A minibinder for peptide deformylase

A methionine on one strand of Pseudomonadota peptide deformylase lies beneath two helices of a 75-residue minibinder, offering both a flexible, nonpolar surface. All structures here are predicted, and every verdict on binding is computed from them rather than measured.

Target: MIREILKMGDPRLLRIAAPVEHFDTPELHTLVQDMFDTMRDANGAGLAAPQIGVDLQVVIFGFGHNERYPDAPSVPETVLINPIIMPNGHDMEEGWEGCLSVPGLRGAVQRFSMIRYQGFDQYGNAIERLAEGFHARVVQHECDHLIGKLYPMRITDFSKFGYTDVLFPGLDAVRDD

Starting binder: DMKVAIKYFMGRAPPTKAKLRRFVAFMVKVLSEEGYSDEEIEEIFEELKEELKDDPELLKVAEEQFEKSMKERNQ

The predicted pose of the binder on its target:
């Protein structure tokens, strides 16, 4: 089922999400399905459960090919629950981000260029990966929602924040990364 | 370095005991696989302890997990 996406200003986006304690439940599978339905309807690269008003440590992300990011490597379609992230090295890169909860805007955000992350899928199977570049950026972006952080809260150079149709003229769409 | 990363990912509230145990275990694993020496890992853990200095229960949990994780990686 497609769910309403909460927008910046809603205090539910500022909460610290609760961990998932029971895996492979009908309720968790319904949540995951609703999150995918919602993300796909909005043409997003990822979604976190708090963005649809569910206060749980569940994020989804991934796409095979995206015409708006033709040079981006594919990101495996993933359900990541109770995540932990570590930087792999200290290098950061600046990159443009958008968010379904911050529509019509883009901002440049510094993220760790390489990370390791762990968590679980909806069945309780362990996930552990090394990620870099856009994959690493998406994971950091989505997991920030679980600690009440939206990407504008991480902007350091506000000359690189504004409306998509002004910053990227001729580019169609509000896309969430 | 790790102090910055800890602040970057923890947010505005302290972690639960369970999350902190997982974090410390994962930290030791990652740093060991990246070739950090015992001394370097211990220095990084001291940075984590500084962030936890005002919460004796969380500090104890982190120390217990760190000792466990350091012993287990040698097996």
């Amino acid at each position: 089922m497609i769910r309403e996406i909460l927008k910046m200003g809603d205090p539910r986006l500022l909460r610290i999400a609760a961990p998932v304690e029971h895996f492979d439940t009908p309720e968790l599978h319904t949540l995951v399905q609703d999150m995918f339905d919602t993300m796909r309807d909005a043409n997003g690269a990822g979604l976190a459960a708090p963005q649809i008003g569910v206060d749980l440590q569940v994020v989804i992300f991934g796409f095979g090919h995206n015409e708006r990011y033709p040079d981006a490597p594919s990101v495996p379609e993933t359900v990541l629950i109770n995540p932990i992230i570590m930087p792999n090295g200290h290098d950061m890169e600046e990159g443009w981000e958008g968010c379904l909860s911050v529509p019509g805007l883009r901002g440049a955000v510094q993220r760790f260029s390489m990370i390791r992350y762990q968590g679980f899928d909806q069945y309780g199977n362990a996930i552990e990966r090394l990620a870099e570049g856009f994959h690493a950026r998406v994971v950091q972006h989505e997991c920030d929602h679980l600690i009440g952080k939206l990407y504008p809260m991480r902007i350091t150079d506000f000359s690189k924040f504004g409306y998509t149709d002004v910053l990227f003229p001729g580019l169609d769409a509000v896309r969430d990364d | 370095d790790m102090k910055v990363a800890i602040k970057y990912f923890m947010g505005r509230a302290p972690p639960t005991k369970a999350k902190l145990r997982r974090f410390v275990a994962f930290m030791v694993k990652v740093l060991s696989e990246e070739g950090y020496s015992d001394e370097e890992i211990e220095e990084i853990f001291e940075e984590l302890k500084e962030e936890l200095k005002d919460d004796p229960e969380l500090l104890k949990v982190a120390e217990e997990q760190f000792e466990k994780s350091m012993k287990e990686r040698n097996q």

That methionine is the target's Met86. Substitutions are always in the binder, and the residues they touch belong to the target. Each design is built on and compared with the reference, the best design so far, initially the starting binder.

1. Phe9Gln replaces a helix 1 ring that rests on the target's Ile85 and Phe112. It is expected to leave affinity about intact, and the reference stands. Gln9 only grazes Ile84 and Ile85, but the binder's Tyr8 picks up Ile85, which may compensate.

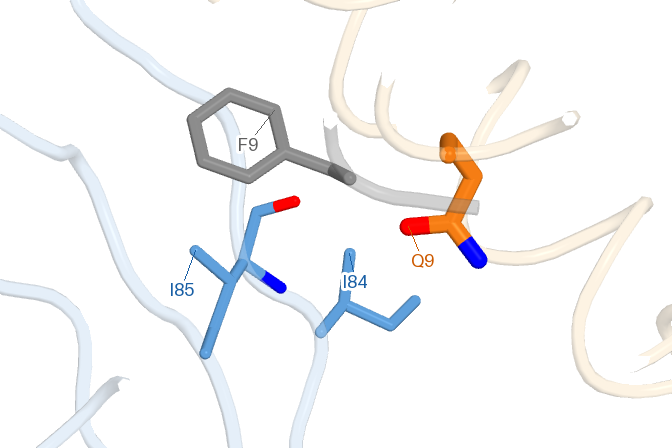
Phe9Gln near the target's Ile84 and Ile85, with the old side chain gray, the new one orange and target residues blue. The close-ups each come from a single predicted structure, whose polar contacts are dashed; some don't hold up in repeat predictions, and the text doesn't count them.

2. Phe26Lys/Met27Phe alters helix 2, where Phe26 spans the target's Ile84, Met86, Arg116, Tyr117, Gln118 and Glu128, and Met27 touches Met86. The variant is predicted to bind far less tightly than the reference and cannot be placed reliably. Trading a broad ring for a charged chain plausibly costs packing, though Phe27 may share the blame.

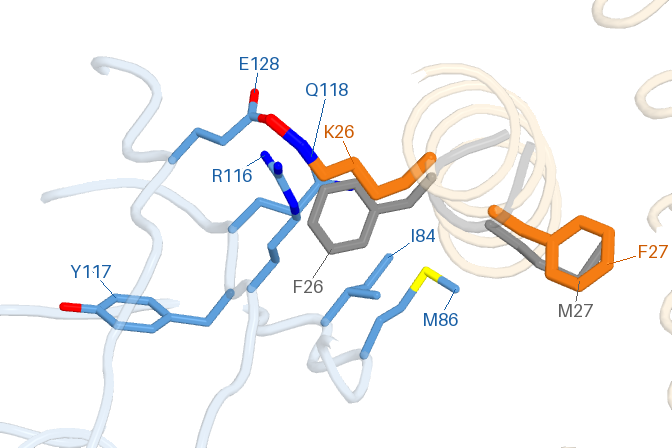
Phe26Lys/Met27Phe with the target's Ile84, Met86, Arg116 and Glu128.

3. Phe23Gln changes a helix 2 residue lying against the target's Ile84 and Met86. This form is modelled to grip about as tightly, so it is not kept. Gln23 retains Ile84 and gives up Met86, a contact that seems dispensable in this background.

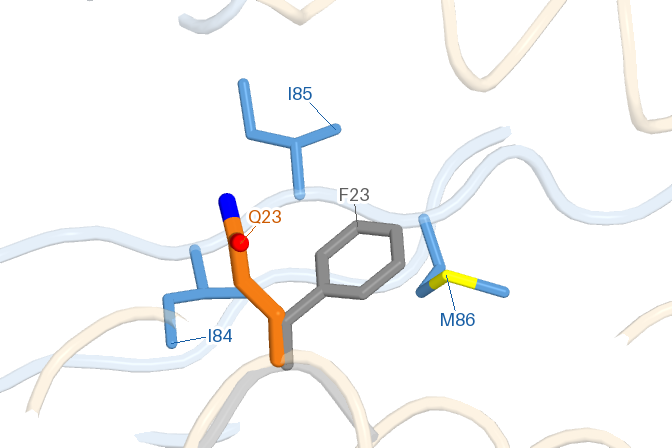
Phe23Gln beside the target's Ile84, Ile85 and Met86.

4. Ala5Val/Arg12Gln/Arg22Tyr spans both helices. Ala5 touches the target's Pro87, and Arg12 hydrogen-bonds to the Leu14 backbone. Arg22 lies on Ile84 and hydrogen-bonds to Gln118 and the Asn82 backbone. With these substitutions, the predicted complex is much weaker, with no dependable binding geometry. Tyrosine probably cannot reproduce both bonds of Arg22, but the three effects cannot be separated.

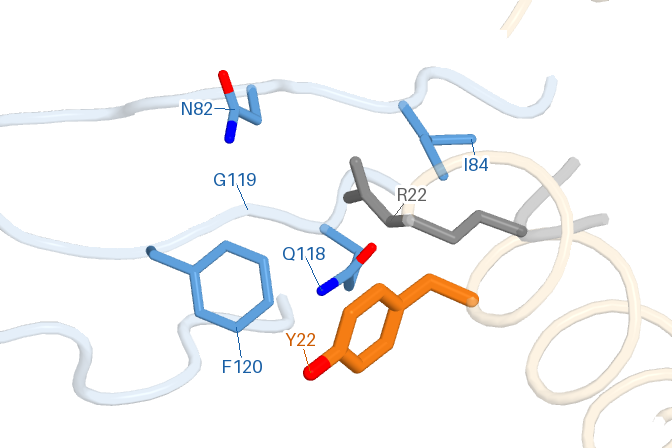
Arg22Tyr with the target's Asn82, Ile84, Gln118 and Phe120.

5. Met10Phe enlarges a helix 1 residue that just brushes the target's Ile147. It is expected to leave affinity essentially unchanged and is not adopted. Phe10 makes the same glancing contact, suggesting that this position is too peripheral for a ring to help.

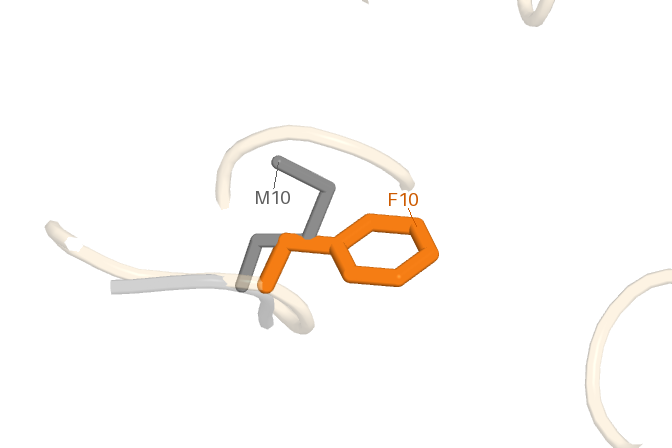
Met10Phe, with no target residue close enough to be drawn.

6. Tyr8Leu/Glu33Asp/Glu34Asp shortens three side chains. Tyr8 rests on the target's Phe112 and Arg154 and hydrogen-bonds to Gln110, Arg111 and Arg154. Glu33 forms a salt bridge with Arg116, which Glu34 only skims. The variant is predicted to bind less tightly than the reference. Leu8 merely brushes Ile147, and Asp33 loses contact while Asp34 takes over the salt bridge. Since Arg116 keeps a partner, losing the tyrosine is the likelier cause, though it is not isolated.

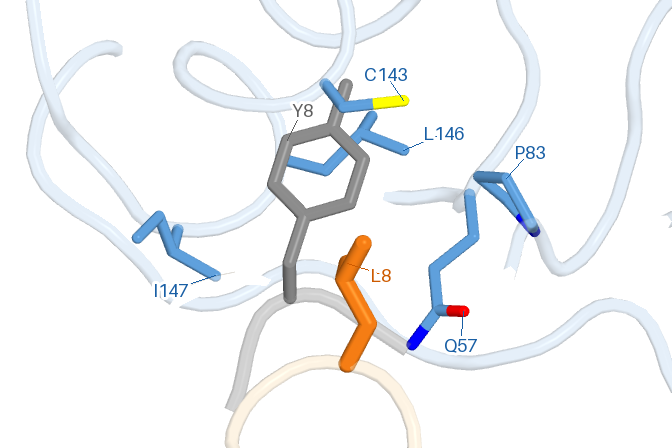
Tyr8Leu with the target's Gln57, Pro83, Cys143, Leu146 and Ile147.

7. Arg22Phe exchanges the arginine that bonds to the target's Asn82 and Gln118 for a ring. This form is modelled to grip less tightly and is set aside. Phe22 lies against Ile84 and Phe120, but both hydrogen bonds vanish and the binder shifts. Nonpolar packing apparently cannot replace these polar anchors.

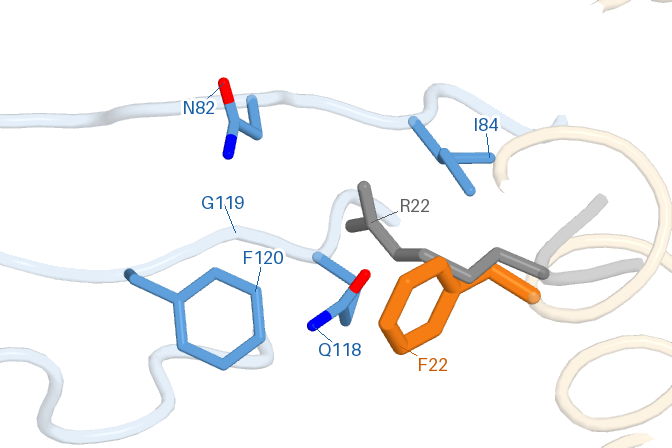
Arg22Phe among the target's Asn82, Ile84, Gln118 and Phe120.

8. Arg12Glu/Phe23Leu reverses the charge of the residue bonded to the target's Leu14 backbone and shrinks the one on Ile84 and Met86. When the pair is introduced, the predicted complex is tighter, and this design becomes the reference. Glu12 has no stable partner, and Leu23 keeps only Ile84. Elsewhere, the binder's Phe9 reaches Met86 and its Arg22 reaches Phe120, so the gain may be indirect.

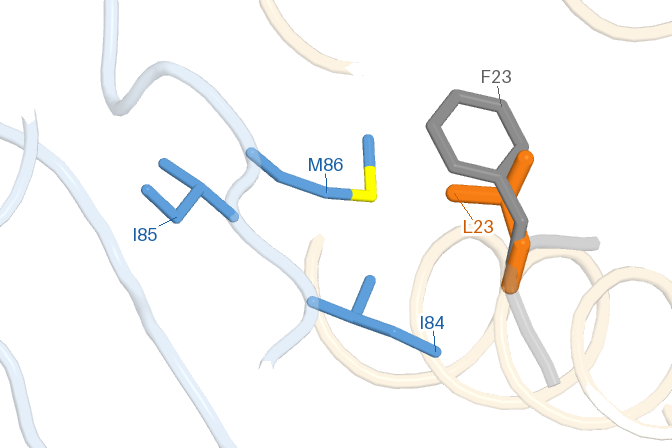
Phe23Leu next to the target's Ile84, Ile85 and Met86.

9. Leu23Phe restores the ring where leucine touches only the target's Ile84. It is expected to raise affinity, and the reference now differs from the start by Arg12Glu alone. Phe23 regains Met86. In helix 1, Val4 meets His90 and Phe112, Ala5 moves onto Met86, and Tyr8 loses its bonds to Gln110 and Arg111. The ring probably fits better than leucine here, which points to Glu12 as the source of the previous gain.

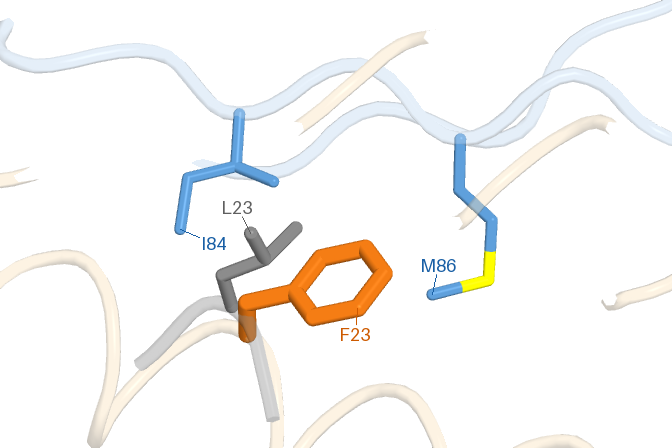
Leu23Phe against the target's Ile84 and Met86.

10. Arg22Trp/Phe26Thr replaces both the arginine bonded to the target's Asn82 and Gln118 and the ring stretching from Ile84 to Glu128. The variant is predicted to bind far less tightly than the reference, and its placement is uncertain. Tryptophan offers fewer hydrogen-bond donors and threonine much less surface, so either could be responsible.

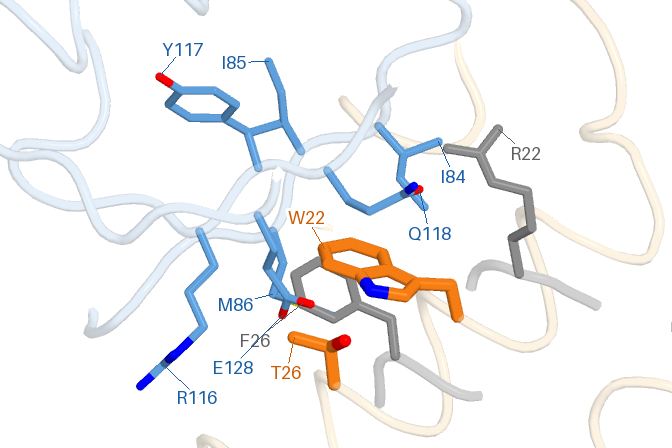
Arg22Trp/Phe26Thr with the target's Ile84, Met86, Arg116, Gln118 and Glu128.

11. Arg22Lys/Val30Tyr/Glu34Ile runs along helix 2. Arg22 holds the target's Asn82 and Gln118, Val30 sits on Met86 and Arg116, and Glu34 now pairs with Arg116. This form is modelled to grip far less tightly, and no trustworthy pose emerges. Lysine keeps the charge but lacks arginine's forked tip, tyrosine may crowd the surface, and isoleucine cannot form a salt bridge. Any of these could contribute.

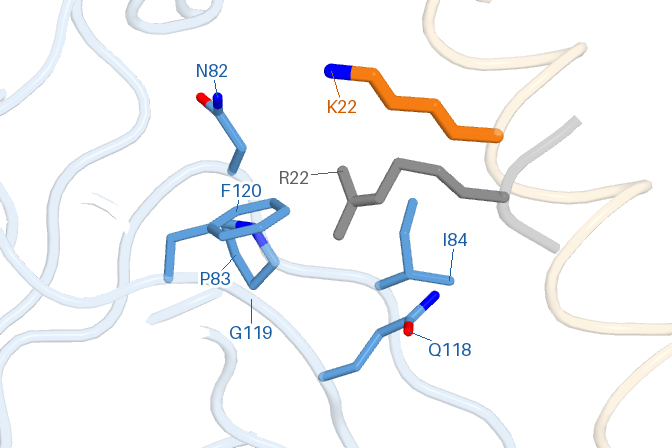
Arg22Lys with the target's Asn82, Ile84, Gln118 and Phe120.

12. Glu12Lys/Arg22Lys/Phe26Gly changes a glutamate now resting on the target's Ile147, the arginine bonded to Asn82 and Gln118, and the ring over Ile84 and Met86. With all three introduced, the predicted complex is much weaker and its arrangement unresolved. Glycine removes the ring's packing and tends to destabilize helices, a plausible cause alongside the loss of Arg22.

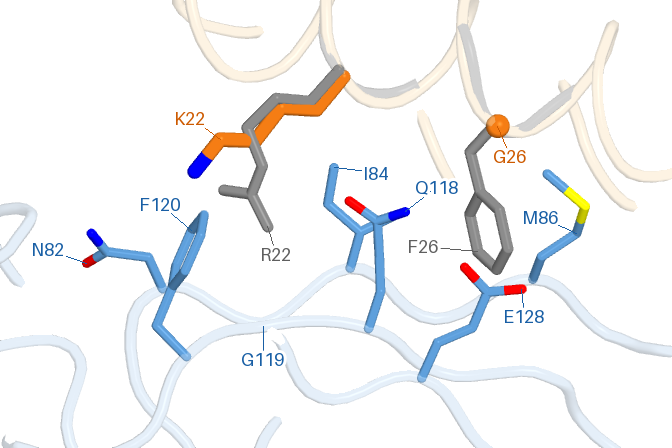
Arg22Lys/Phe26Gly with the target's Asn82, Ile84, Met86, Gln118 and Glu128.

13. Ala5Tyr/Glu12Lys/Phe23Leu alters residues touching the target's Met86 (Ala5), Ile147 (Glu12), and Ile84 and Met86 (Phe23). The combination is expected to lower affinity and is dropped. Tyr5 bonds to the Ile85 backbone and covers Met86 and Pro87, but Lys12 finds no lasting partner, Leu23 loses Met86, and the binder's Met2 and Val4 lose their contacts. Leu23 already trails phenylalanine in design 9, so Tyr5 need not be at fault.

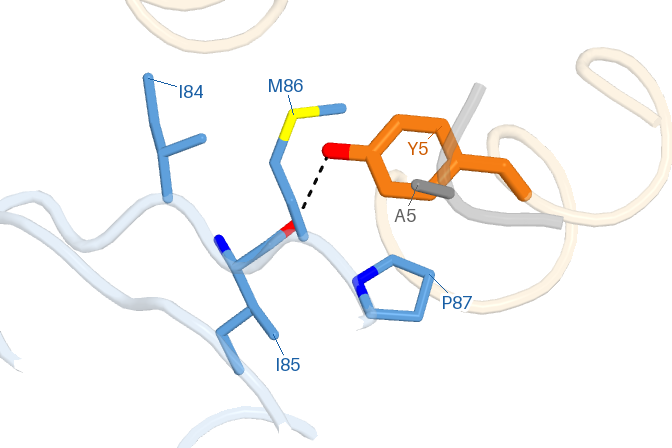
Ala5Tyr beside the target's Ile85, Met86 and Pro87.

14. Glu12Arg/Tyr36Lys/Glu43Asp changes the residue on the target's Ile147, plus a loop residue and a helix 3 residue that make no persistent target contact. The variant is predicted to bind more tightly and becomes the reference. Arg12 keeps Ile147, bonds to the Cys143 backbone and forms a salt bridge with Asp144, despite the like charge of nearby Arg154. The binder's Glu34 loses its bridge to Arg116. The new bonds may help, but the starting binder also has Arg12 and lacks them. Lys36 and Asp43 stay clear of the target and may act indirectly.

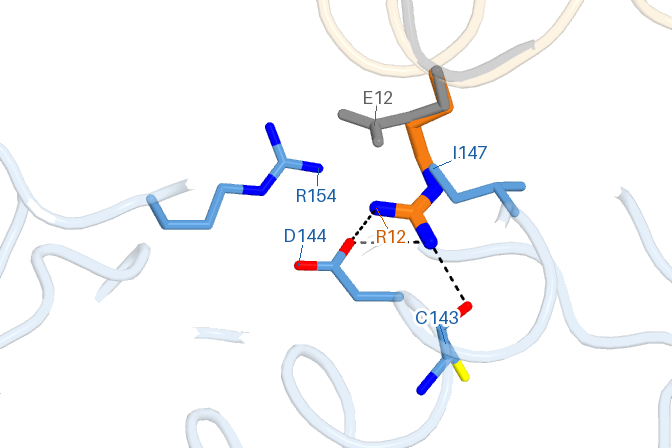
Glu12Arg with the target's Cys143, Asp144, Ile147 and Arg154.

15. Phe26Trp/Lys71Glu enlarges the ring on the target's Ile84, Met86, Arg116, Gln118 and Glu128, and reverses a helix 4 charge away from the interface. This form is modelled to grip about as tightly, so the reference stands. Trp26 keeps those contacts, adds Tyr117 and hydrogen-bonds to Glu128, while the binder's Val30 loses Met86. The site seems to accept a larger ring without rewarding it.

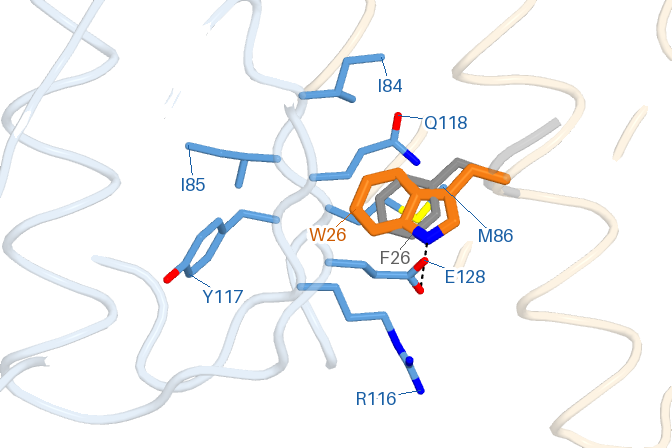
Phe26Trp over the target's Ile84, Met86, Arg116, Tyr117, Gln118 and Glu128.

Design 14 is the best overall: DMKVAIKYFMGRAPPTKAKLRRFVAFMVKVLSEEGKSDEEIEDIFEELKEELKDDPELLKVAEEQFEKSMKERNQ

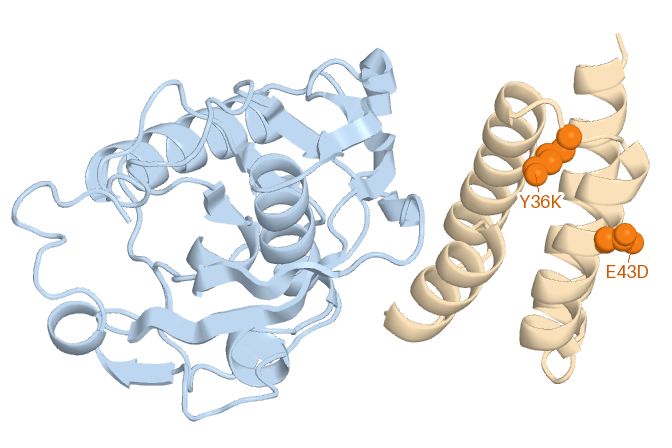
The final complex, with the target pale blue, the binder pale orange and the side chains that differ from the start as orange spheres.

Its interface is modelled with confidence, and its predicted binding is far stronger than that of the start. Yet the two differ only by Tyr36Lys/Glu43Asp. Neither residue holds the target, so the contacts do not explain how they produce the gain.

The predictions favor a binder that covers the target's Ile84 and Met86 with nonpolar side chains: phenylalanine or tryptophan at 26 and preferably phenylalanine at 23, flanked by Met2, Ala5 and Val30. They also favor arginine at 22, bonding to the target's Asn82 and Gln118, and probably tyrosine at 8, against Phe112. Around this core, the binder's Lys19 bonds to Gln57, Lys29 pairs with Glu128, and Glu33 pairs with Arg116, although none is tested alone.

Position 12 depends on context. Glutamate is preferred in the starting background, whereas arginine reaches the target's Asp144 when Lys36 and Asp43 accompany it. Positions 9 and 10 each tolerate the one substitution tried. The changes to avoid are replacing Arg22 and putting a nonaromatic residue at 26. Every design that does either is predicted to bind more weakly, though only Arg22Phe is tested by itself.